User: My target is MutT, a NUDIX-family 8-oxo-dGTP pyrophosphatase from Flavobacteriaceae. Where does my antibody Fv sit on it?

Target: MKTLHIASVAIINPNKELLLVCKKNSEFYQLTGGKMQNGENDIETIIREAKEEIGLEIQPHQLTFLGSHQTKAVNEHNTMVHGYVYWLHLPYFFEPVIANEIDKFVWMNKNNYQEYSWAHLAKELVQPKWLSL

Starting Fv: VH: EVQLVESGGGLVQPGGSLRLSCAASGFTSSFNPMHWVRQAPGKGLEWVASIQPYFGDTSYADSVKGRFTISADTSKNTAYLQMNSLRAEDTAVYYCARDEVSDEDPPSPTTMSYWGQGTLVTVSS VL: DIQMTQSPSSLSASVGDRVTITCRASQSIFTFLAWYQQKPGSAPSLLIYSATSLYSGVPSRFSGSRSGTDFTLTISSLQPEDFATYYCQQNFPTPPYTFGQGTKVEIK

In silico complex, binder last:
Amino acid sequence: MKTLHIASVAIINPNKELLLVCKKNSEFYQLTGGKMQNGENDIETIIREAKEEIGLEIQPHQLTFLGSHQTKAVNEHNTMVHGYVYWLHLPYFFEPVIANEIDKFVWMNKNNYQEYSWAHLAKELVQPKWLSL
Amino acid sequence: EVQLVESGGGLVQPGGSLRLSCAASGFTSSFNPMHWVRQAPGKGLEWVASIQPYFGDTSYADSVKGRFTISADTSKNTAYLQMNSLRAEDTAVYYCARDEVSDEDPPSPTTMSYWGQGTLVTVSS
Amino acid sequence: DIQMTQSPSSLSASVGDRVTITCRASQSIFTFLAWYQQKPGSAPSLLIYSATSLYSGVPSRFSGSRSGTDFTLTISSLQPEDFATYYCQQNFPTPPYTFGQGTKVEIK
């Protein structure tokens, strides 16, 4: 069993909707983020991945540490995820400019979230906290 | 200027209680995790408890679980450590610590970039 | 629980010497390791975060390195003000956030 070290950000808009993204050829919606590379910490990873995946410029002080979580990956066989998850409240509405391997996104709300398949990290750590907003 | 100030230490008998406070000022966020770390005289550092004040998630070292309670008041930028059923082995300097994430030094929030001066708790008959 | 084994427990060295202190994690912690310096009578201060990143204001003679689960703090040329105790701390995703036992550095 291999382990991925993932840094991710839960992005919340002014309507308290949660942004999730989906990779090409996947059915699972996941947080913006990715694997930490050698020489990066979790915050640096989030800043790089957000710009690459959705065109969002994040400054470190905008992030609040939400928590960490260990679970199984949805897109890879026999793979564990060690996730470091941050919380970002945007004071404005943002239209993602999707790029890289991301081909679609959804702003989740309390009416639609059950219609989608969530990656384990997003579902297990973030969804319960997001629903409590 | 960023500052953490502990208070509430003192001399207490075994079985007694104390409440420590950690007042934070100059931080850009009220919601970064806060930690208590203690150091017994002549000994090393021991993590005691942490709180994520936005959701109230708490965690404790096994040595204090069930006896200590960490809490936070985000409107006052203050964390608390309620210590009950104190034992001689709880004698230590208690530090509060937290991160201040900046554009220059973006360490993980569980890295402790700022520390208070410490407050001494002595548990003795 | 993740155990941090720090060595040596103490050492004596002369001004100008190269000093190395090691920590070994009982399991992978990736780069989630910090090094702290504590001078007598003071709170700890952060030296290195994320295993290798030098905190602002820390002299460049301090460096951190990682090889798997082995982490090293190096002082390239020891100065009189470096008399202190040094701690590693793992801050991997889930508490507890454990410290090494400490290394006391004494100047000859």

Expert: The site spans target strands carrying His5, Phe65, His82, Tyr84 and Trp87, with helical patches around Asp42, Pro60 and Lys129. Numbering is sequential along each chain. All structures and binding outcomes here are computed predictions, not measurements. Each variant builds on the baseline, the best design so far, and is compared with it.

User: What does heavy-chain Thr110His do?

Expert: Predicted affinity is much higher, and this becomes the baseline. In CDR-H3, threonine only grazes target Phe65. Histidine rests against it and hydrogen-bonds to target Asp42 and Tyr86, so a polar ring seems to suit this mixed aromatic and acidic patch.

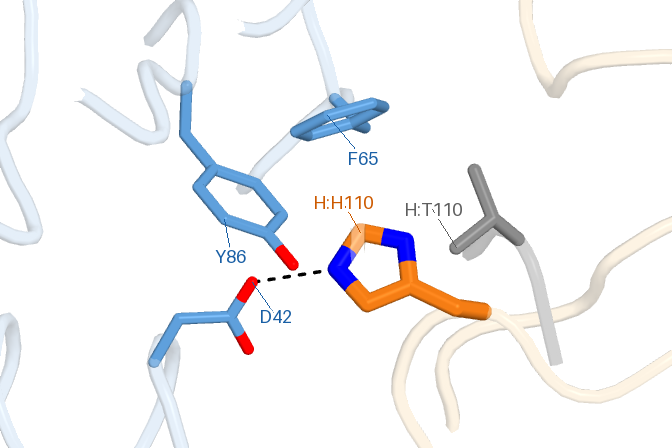
Heavy-chain Thr110His, old side chain gray and new orange, beside target Asp42, Phe65 and Tyr86 in blue. Here and below, any dashes link polar atoms that lie close in one sampled model; some don't hold up in repeat predictions, and the text doesn't count them.

User: And heavy-chain Phe55Val + Ser102Ile?

Expert: Computed binding goes down sharply. CDR-H2 Phe55 lies against target Leu66, Trp87, Lys129 and Leu133, while CDR-H3 Ser102 brushes target Pro60. Valine may be too small to replace the ring, but the variant cannot be placed reliably, and neither mutation is isolated.

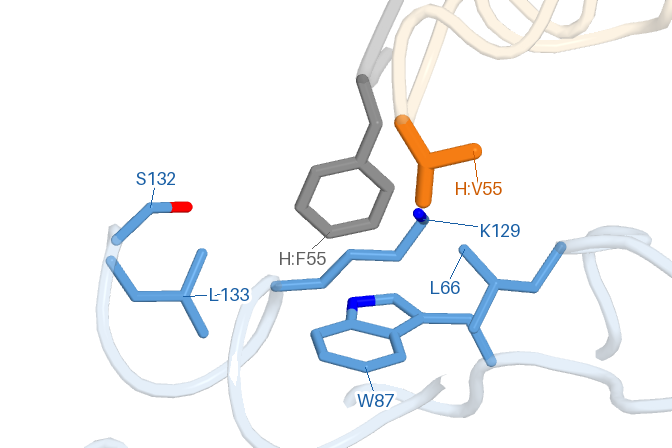
Heavy-chain Phe55Val overlaid on the baseline pose, near target Leu66, Trp87 and Lys129.

User: What about heavy-chain Pro106Phe + light-chain Phe32Tyr?

Expert: Predicted binding is improved, and both carry forward. Where proline skims target Glu44, the CDR-H3 phenylalanine covers target Ile43, Glu44 and Pro60, its backbone bonding to Asn41. The CDR-L1 tyrosine keeps contact with target Met36, reaches Tyr84 and hydrogen-bonds to Asp42. Either the broader packing or the hydroxyl could help.

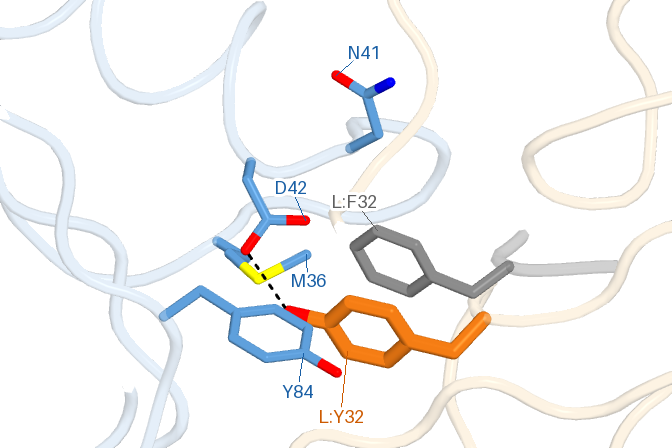
Light-chain Phe32Tyr with target Met36, Asn41, Asp42 and Tyr84.

User: How does heavy-chain Pro33Leu + Asp99Gln fare?

Expert: Predicted affinity is lower. In CDR-H1, leucine meets target Phe65 as proline does, and CDR-H3 position 99 has no stable target contact either way. Losses elsewhere, including heavy-chain Gln52's packing against target Phe65, suggest an indirect effect.

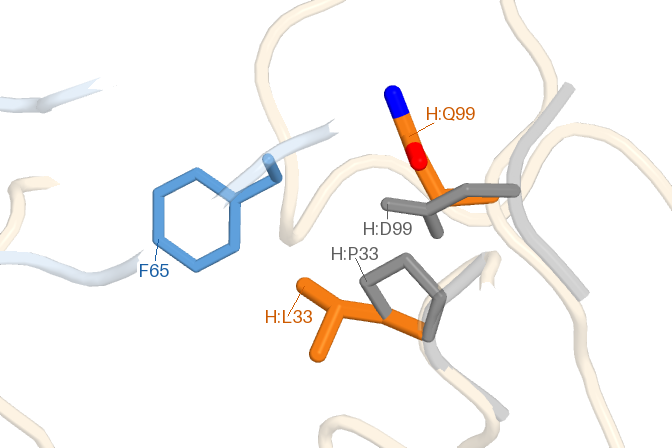
Heavy-chain Pro33Leu + Asp99Gln with target Phe65.

User: Light-chain Tyr32Phe + Pro93Leu + Tyr97Phe?

Expert: Predicted binding is greatly reduced. All three positions disengage. Tyr32's hydrogen bond to target Asp42 disappears, as do CDR-L3 Pro93's backbone bonds to target Ser68 and His82 and Tyr97's faint contact with target Tyr84. Heavy-chain packing suffers too, suggesting broad disruption.

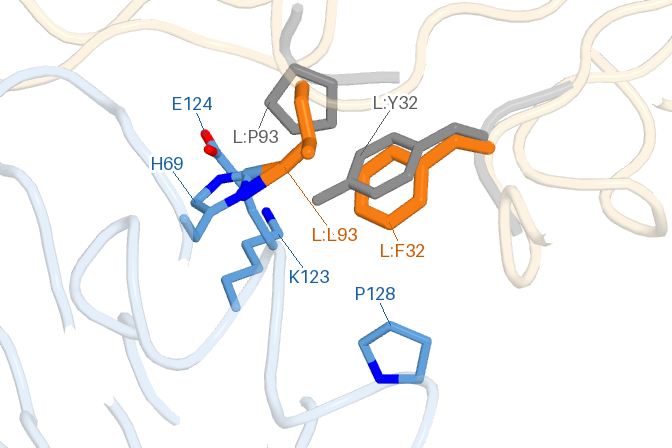
Light-chain Pro93Leu + Tyr32Phe, with the baseline overlaid on the new pose, near target His69, Lys123, Glu124 and Pro128.

User: What happens with heavy-chain Asp103Glu + light-chain Phe92Leu + Pro93Ser?

Expert: Predicted affinity is much lower. The longer glutamate loses aspartate's hydrogen bonds to target His61, and leucine hardly reaches target His5 and His82, which phenylalanine covers. Serine makes several hydrogen bonds, but these apparently cannot offset the combined losses.

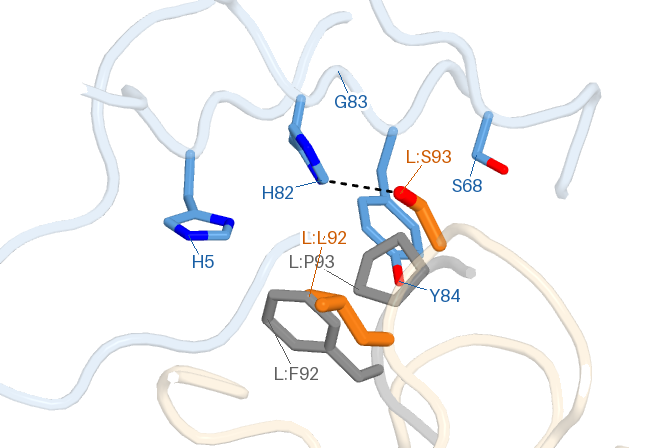
Light-chain Pro93Ser + Phe92Leu with target His5, Ser68, His82 and Tyr84.

User: And heavy-chain Asp99Gln alone?

Expert: Computed binding goes down. Neither side chain holds the target, yet light-chain Pro93 loses its bond to target His82 and contact with Gly83. Aspartate may support loop shape. This mutation could explain the earlier paired decline without heavy-chain Pro33Leu.

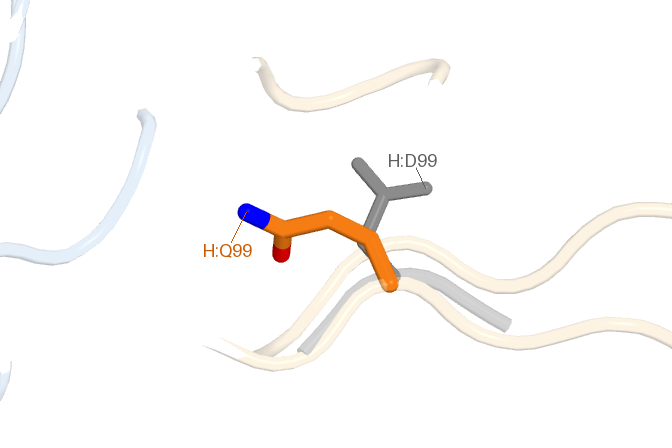
Heavy-chain Asp99Gln, with no target residue close enough to draw.

User: What about light-chain Tyr32Asn + Phe92Gln?

Expert: Predicted binding is strongly reduced. The tyrosine ring contacts target Met36, Asp42 and Tyr84, while the phenylalanine meets target His5 and His82. Neither amide keeps a lasting contact, probably because smaller polar groups cannot supply that packing surface.

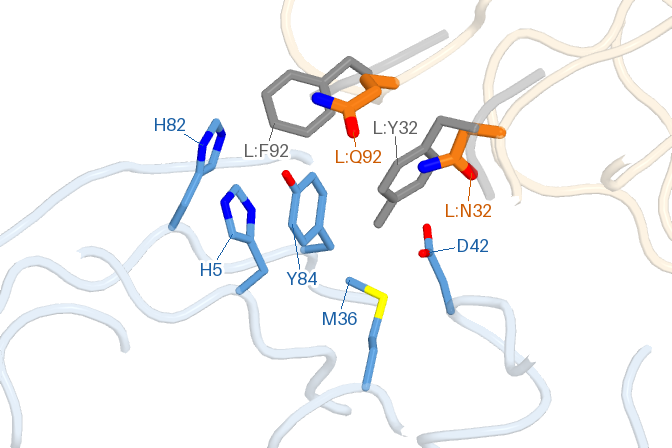
Light-chain Tyr32Asn + Phe92Gln with target His5, Met36, Asp42, His82 and Tyr84.

User: Heavy-chain Gln52Phe?

Expert: Computed binding goes down steeply. Both CDR-H2 side chains touch target Phe65, but only glutamine can hydrogen-bond to its backbone. Losing that bond, and perhaps fitting a bulkier ring, is the likely cost.

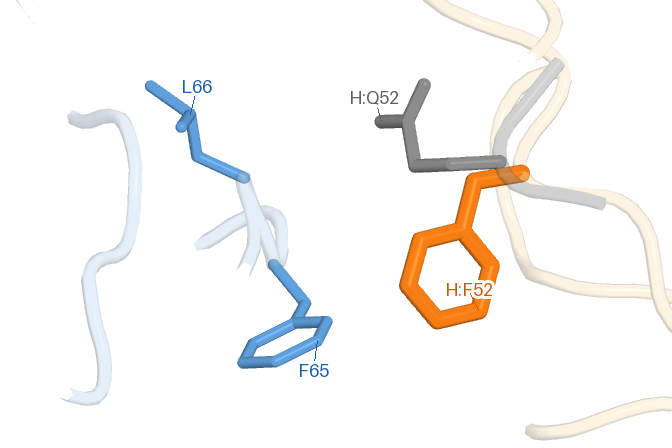
Heavy-chain Gln52Phe beside target Phe65 and Leu66.

User: What does heavy-chain Asp103Ser do?

Expert: It lowers predicted affinity. The CDR-H3 aspartate hydrogen-bonds to both backbone and side chain of target His61, which the shorter serine fails to hold. Light-chain Pro93 also loses its grip on target His82, so the cost may not be purely local.

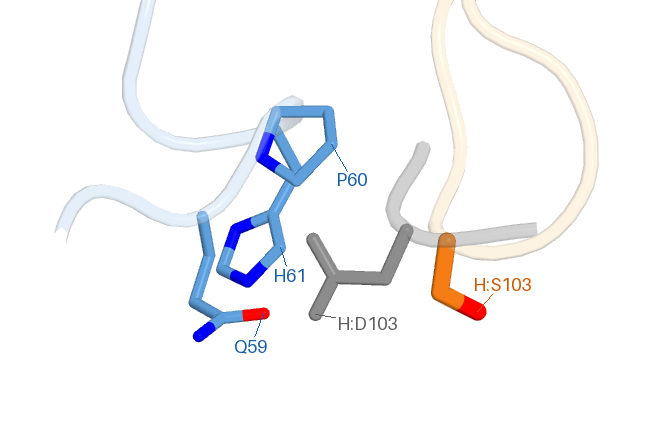
Heavy-chain Asp103Ser near target Gln59, Pro60 and His61.

User: How about heavy-chain Phe55Ile + light-chain Tyr97Leu?

Expert: Predicted affinity is far lower. In the baseline, the phenylalanine leans on target Leu66, Trp87 and Lys129, and the tyrosine just reaches target Tyr84. Branched side chains may be poor substitutes for these flat rings, but without a dependable model of the complex, the contacts cannot settle the cause.

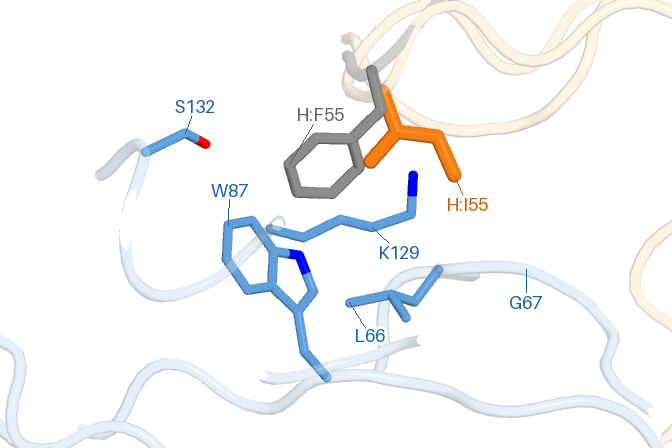
Heavy-chain Phe55Ile overlaid on the baseline pose, near target Leu66, Trp87 and Lys129.

User: And heavy-chain Asp103Pro + light-chain Phe30His + Tyr32Phe?

Expert: Predicted binding is reduced. Proline still touches target His61 but without hydrogen bonds, light-chain position 30 trades target His5 for Met36, and removing the tyrosine hydroxyl removes the bond to target Asp42. Lost polar contacts are a plausible cause, though no mutation is singled out.

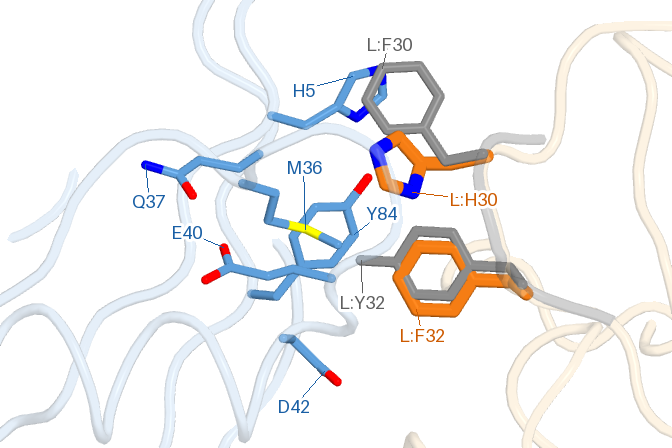
Light-chain Tyr32Phe + Phe30His with target His5, Met36, Asp42 and Tyr84.

User: What happens with light-chain Phe30Ile + Ser53Arg + Phe92Tyr?

Expert: Computed binding goes up, and all three join the baseline. In CDR-L2, serine has no lasting target contact, whereas the long, positive arginine forms a salt bridge with target Glu44 and hydrogen-bonds to the backbone of target Gly39. Tyrosine retains the ring packing against target His5 and His82 and adds a hydrogen bond to His5. Isoleucine touches target His5 just as phenylalanine does. The new polar contacts probably help, but their contributions cannot be separated.

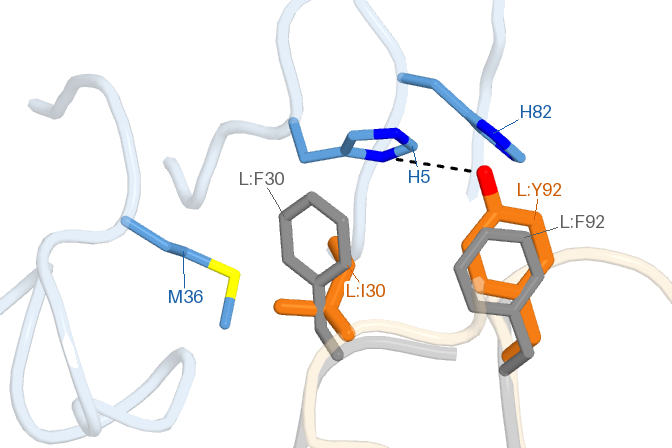
Light-chain Phe92Tyr + Phe30Ile with target His5, Met36 and His82.

User: And heavy-chain Asp103Ser on this baseline?

Expert: Predicted binding is essentially unchanged, and aspartate stays. Serine again gives up the bonds to target His61, but this time nothing is lost elsewhere. Those bonds seem dispensable here, and the earlier penalty may reflect the accompanying losses.

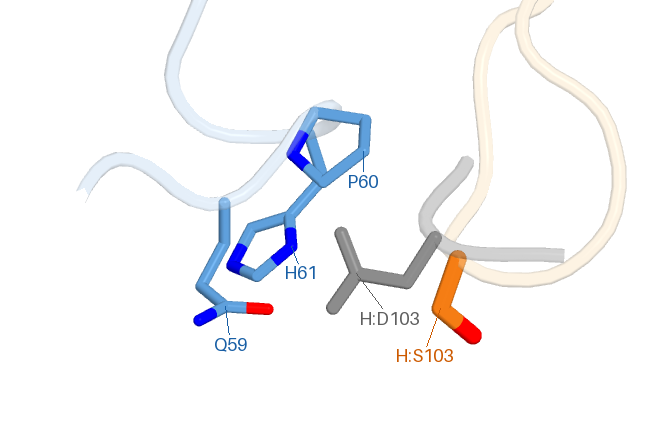
Heavy-chain Asp103Ser beside target Gln59, Pro60 and His61.

User: What about heavy-chain Phe106Pro + light-chain Tyr32Phe?

Expert: Reverting this pair lowers predicted affinity. Proline keeps target Asn41, Ile43 and Pro60 but loses the packing against Glu44. Either light-chain ring meets target Met36 and Tyr84, and in this baseline the tyrosine already lacks its bond to target Asp42. That hints at the heavy-chain mutation, though neither is tested alone.

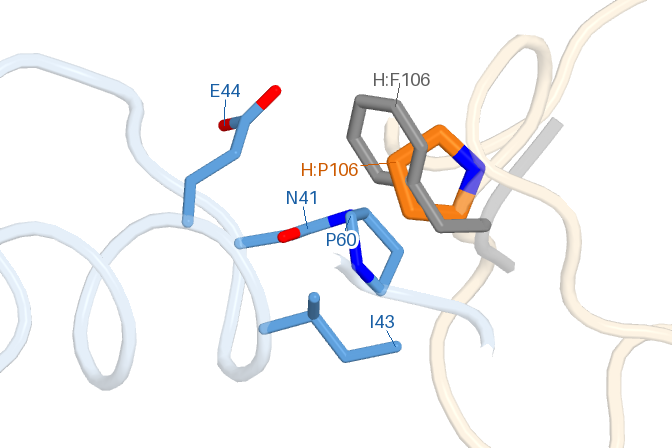
Heavy-chain Phe106Pro with target Asn41, Ile43, Glu44 and Pro60.

User: How does heavy-chain Phe55Tyr + Pro107Tyr + light-chain Pro93Leu fare?

Expert: Predicted binding is greatly reduced. Heavy-chain Tyr55 keeps its packing and adds a hydrogen bond to target Trp87, while Tyr107, like proline, only skims the surface around target Ile43. Leucine reaches target Gln70, and one of its backbone bonds moves from target His82 to Tyr84. Heavy-chain Gln52, Pro109 and His110 each lose a contact, so replacing two rigid prolines may unsettle the loops.

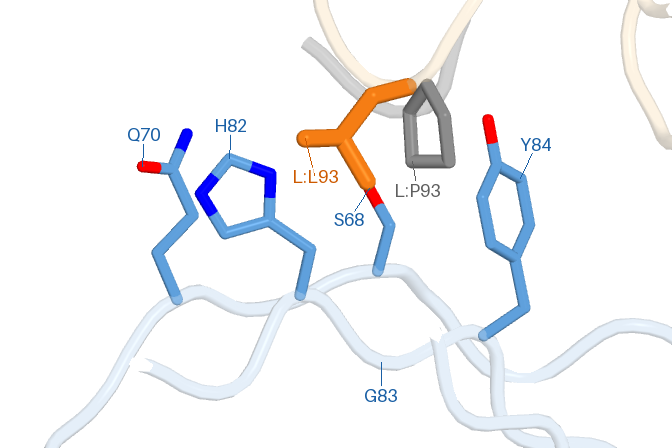
Light-chain Pro93Leu with target Ser68, Gln70, His82 and Tyr84.

User: Which design is best overall?

Expert: The one carrying heavy-chain Pro106Phe + Thr110His and light-chain Phe30Ile + Phe32Tyr + Ser53Arg + Phe92Tyr. Its predicted affinity is much higher than the starting Fv's, and its interface is modelled with confidence.

Final Fv: VH: EVQLVESGGGLVQPGGSLRLSCAASGFTSSFNPMHWVRQAPGKGLEWVASIQPYFGDTSYADSVKGRFTISADTSKNTAYLQMNSLRAEDTAVYYCARDEVSDEDFPSPHTMSYWGQGTLVTVSS VL: DIQMTQSPSSLSASVGDRVTITCRASQSIITYLAWYQQKPGSAPSLLIYSATRLYSGVPSRFSGSRSGTDFTLTISSLQPEDFATYYCQQNYPTPPYTFGQGTKVEIK

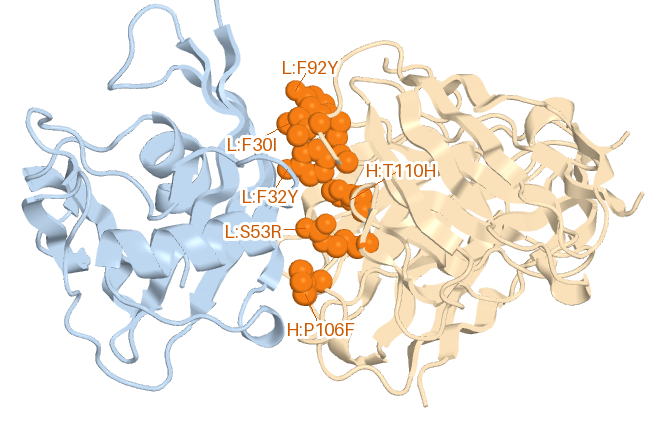
The whole final complex, target pale blue and binder pale orange, with side chains that differ from the start as orange spheres.

User: So what does this target want from a binder?

Expert: The predictions favor rings supported by well-placed polar groups. On the heavy chain, that means histidine at 110 against target Phe65 and Tyr84, phenylalanine at 106 over target Ile43, Glu44 and Pro60, and phenylalanine at 55 by target Trp87. Heavy-chain Gln52 bonds to the backbone of target Phe65, and heavy-chain Asp57 pairs with target Lys129.

On the light chain, they favor tyrosines at 32, against target Met36 and Tyr84, and at 92, against target His5 and His82. Arginine suits 53, facing target Glu44, and proline suits 93, along target His82 to Tyr84. Most of these preferences rest on combined mutations.

The predictions argue against swapping heavy-chain Gln52 for phenylalanine, or heavy-chain Asp99 for glutamine despite its lack of target contact. They also disfavor variants that replace light-chain Pro93 or remove the rings at heavy-chain 55 or light-chain 32 and 92.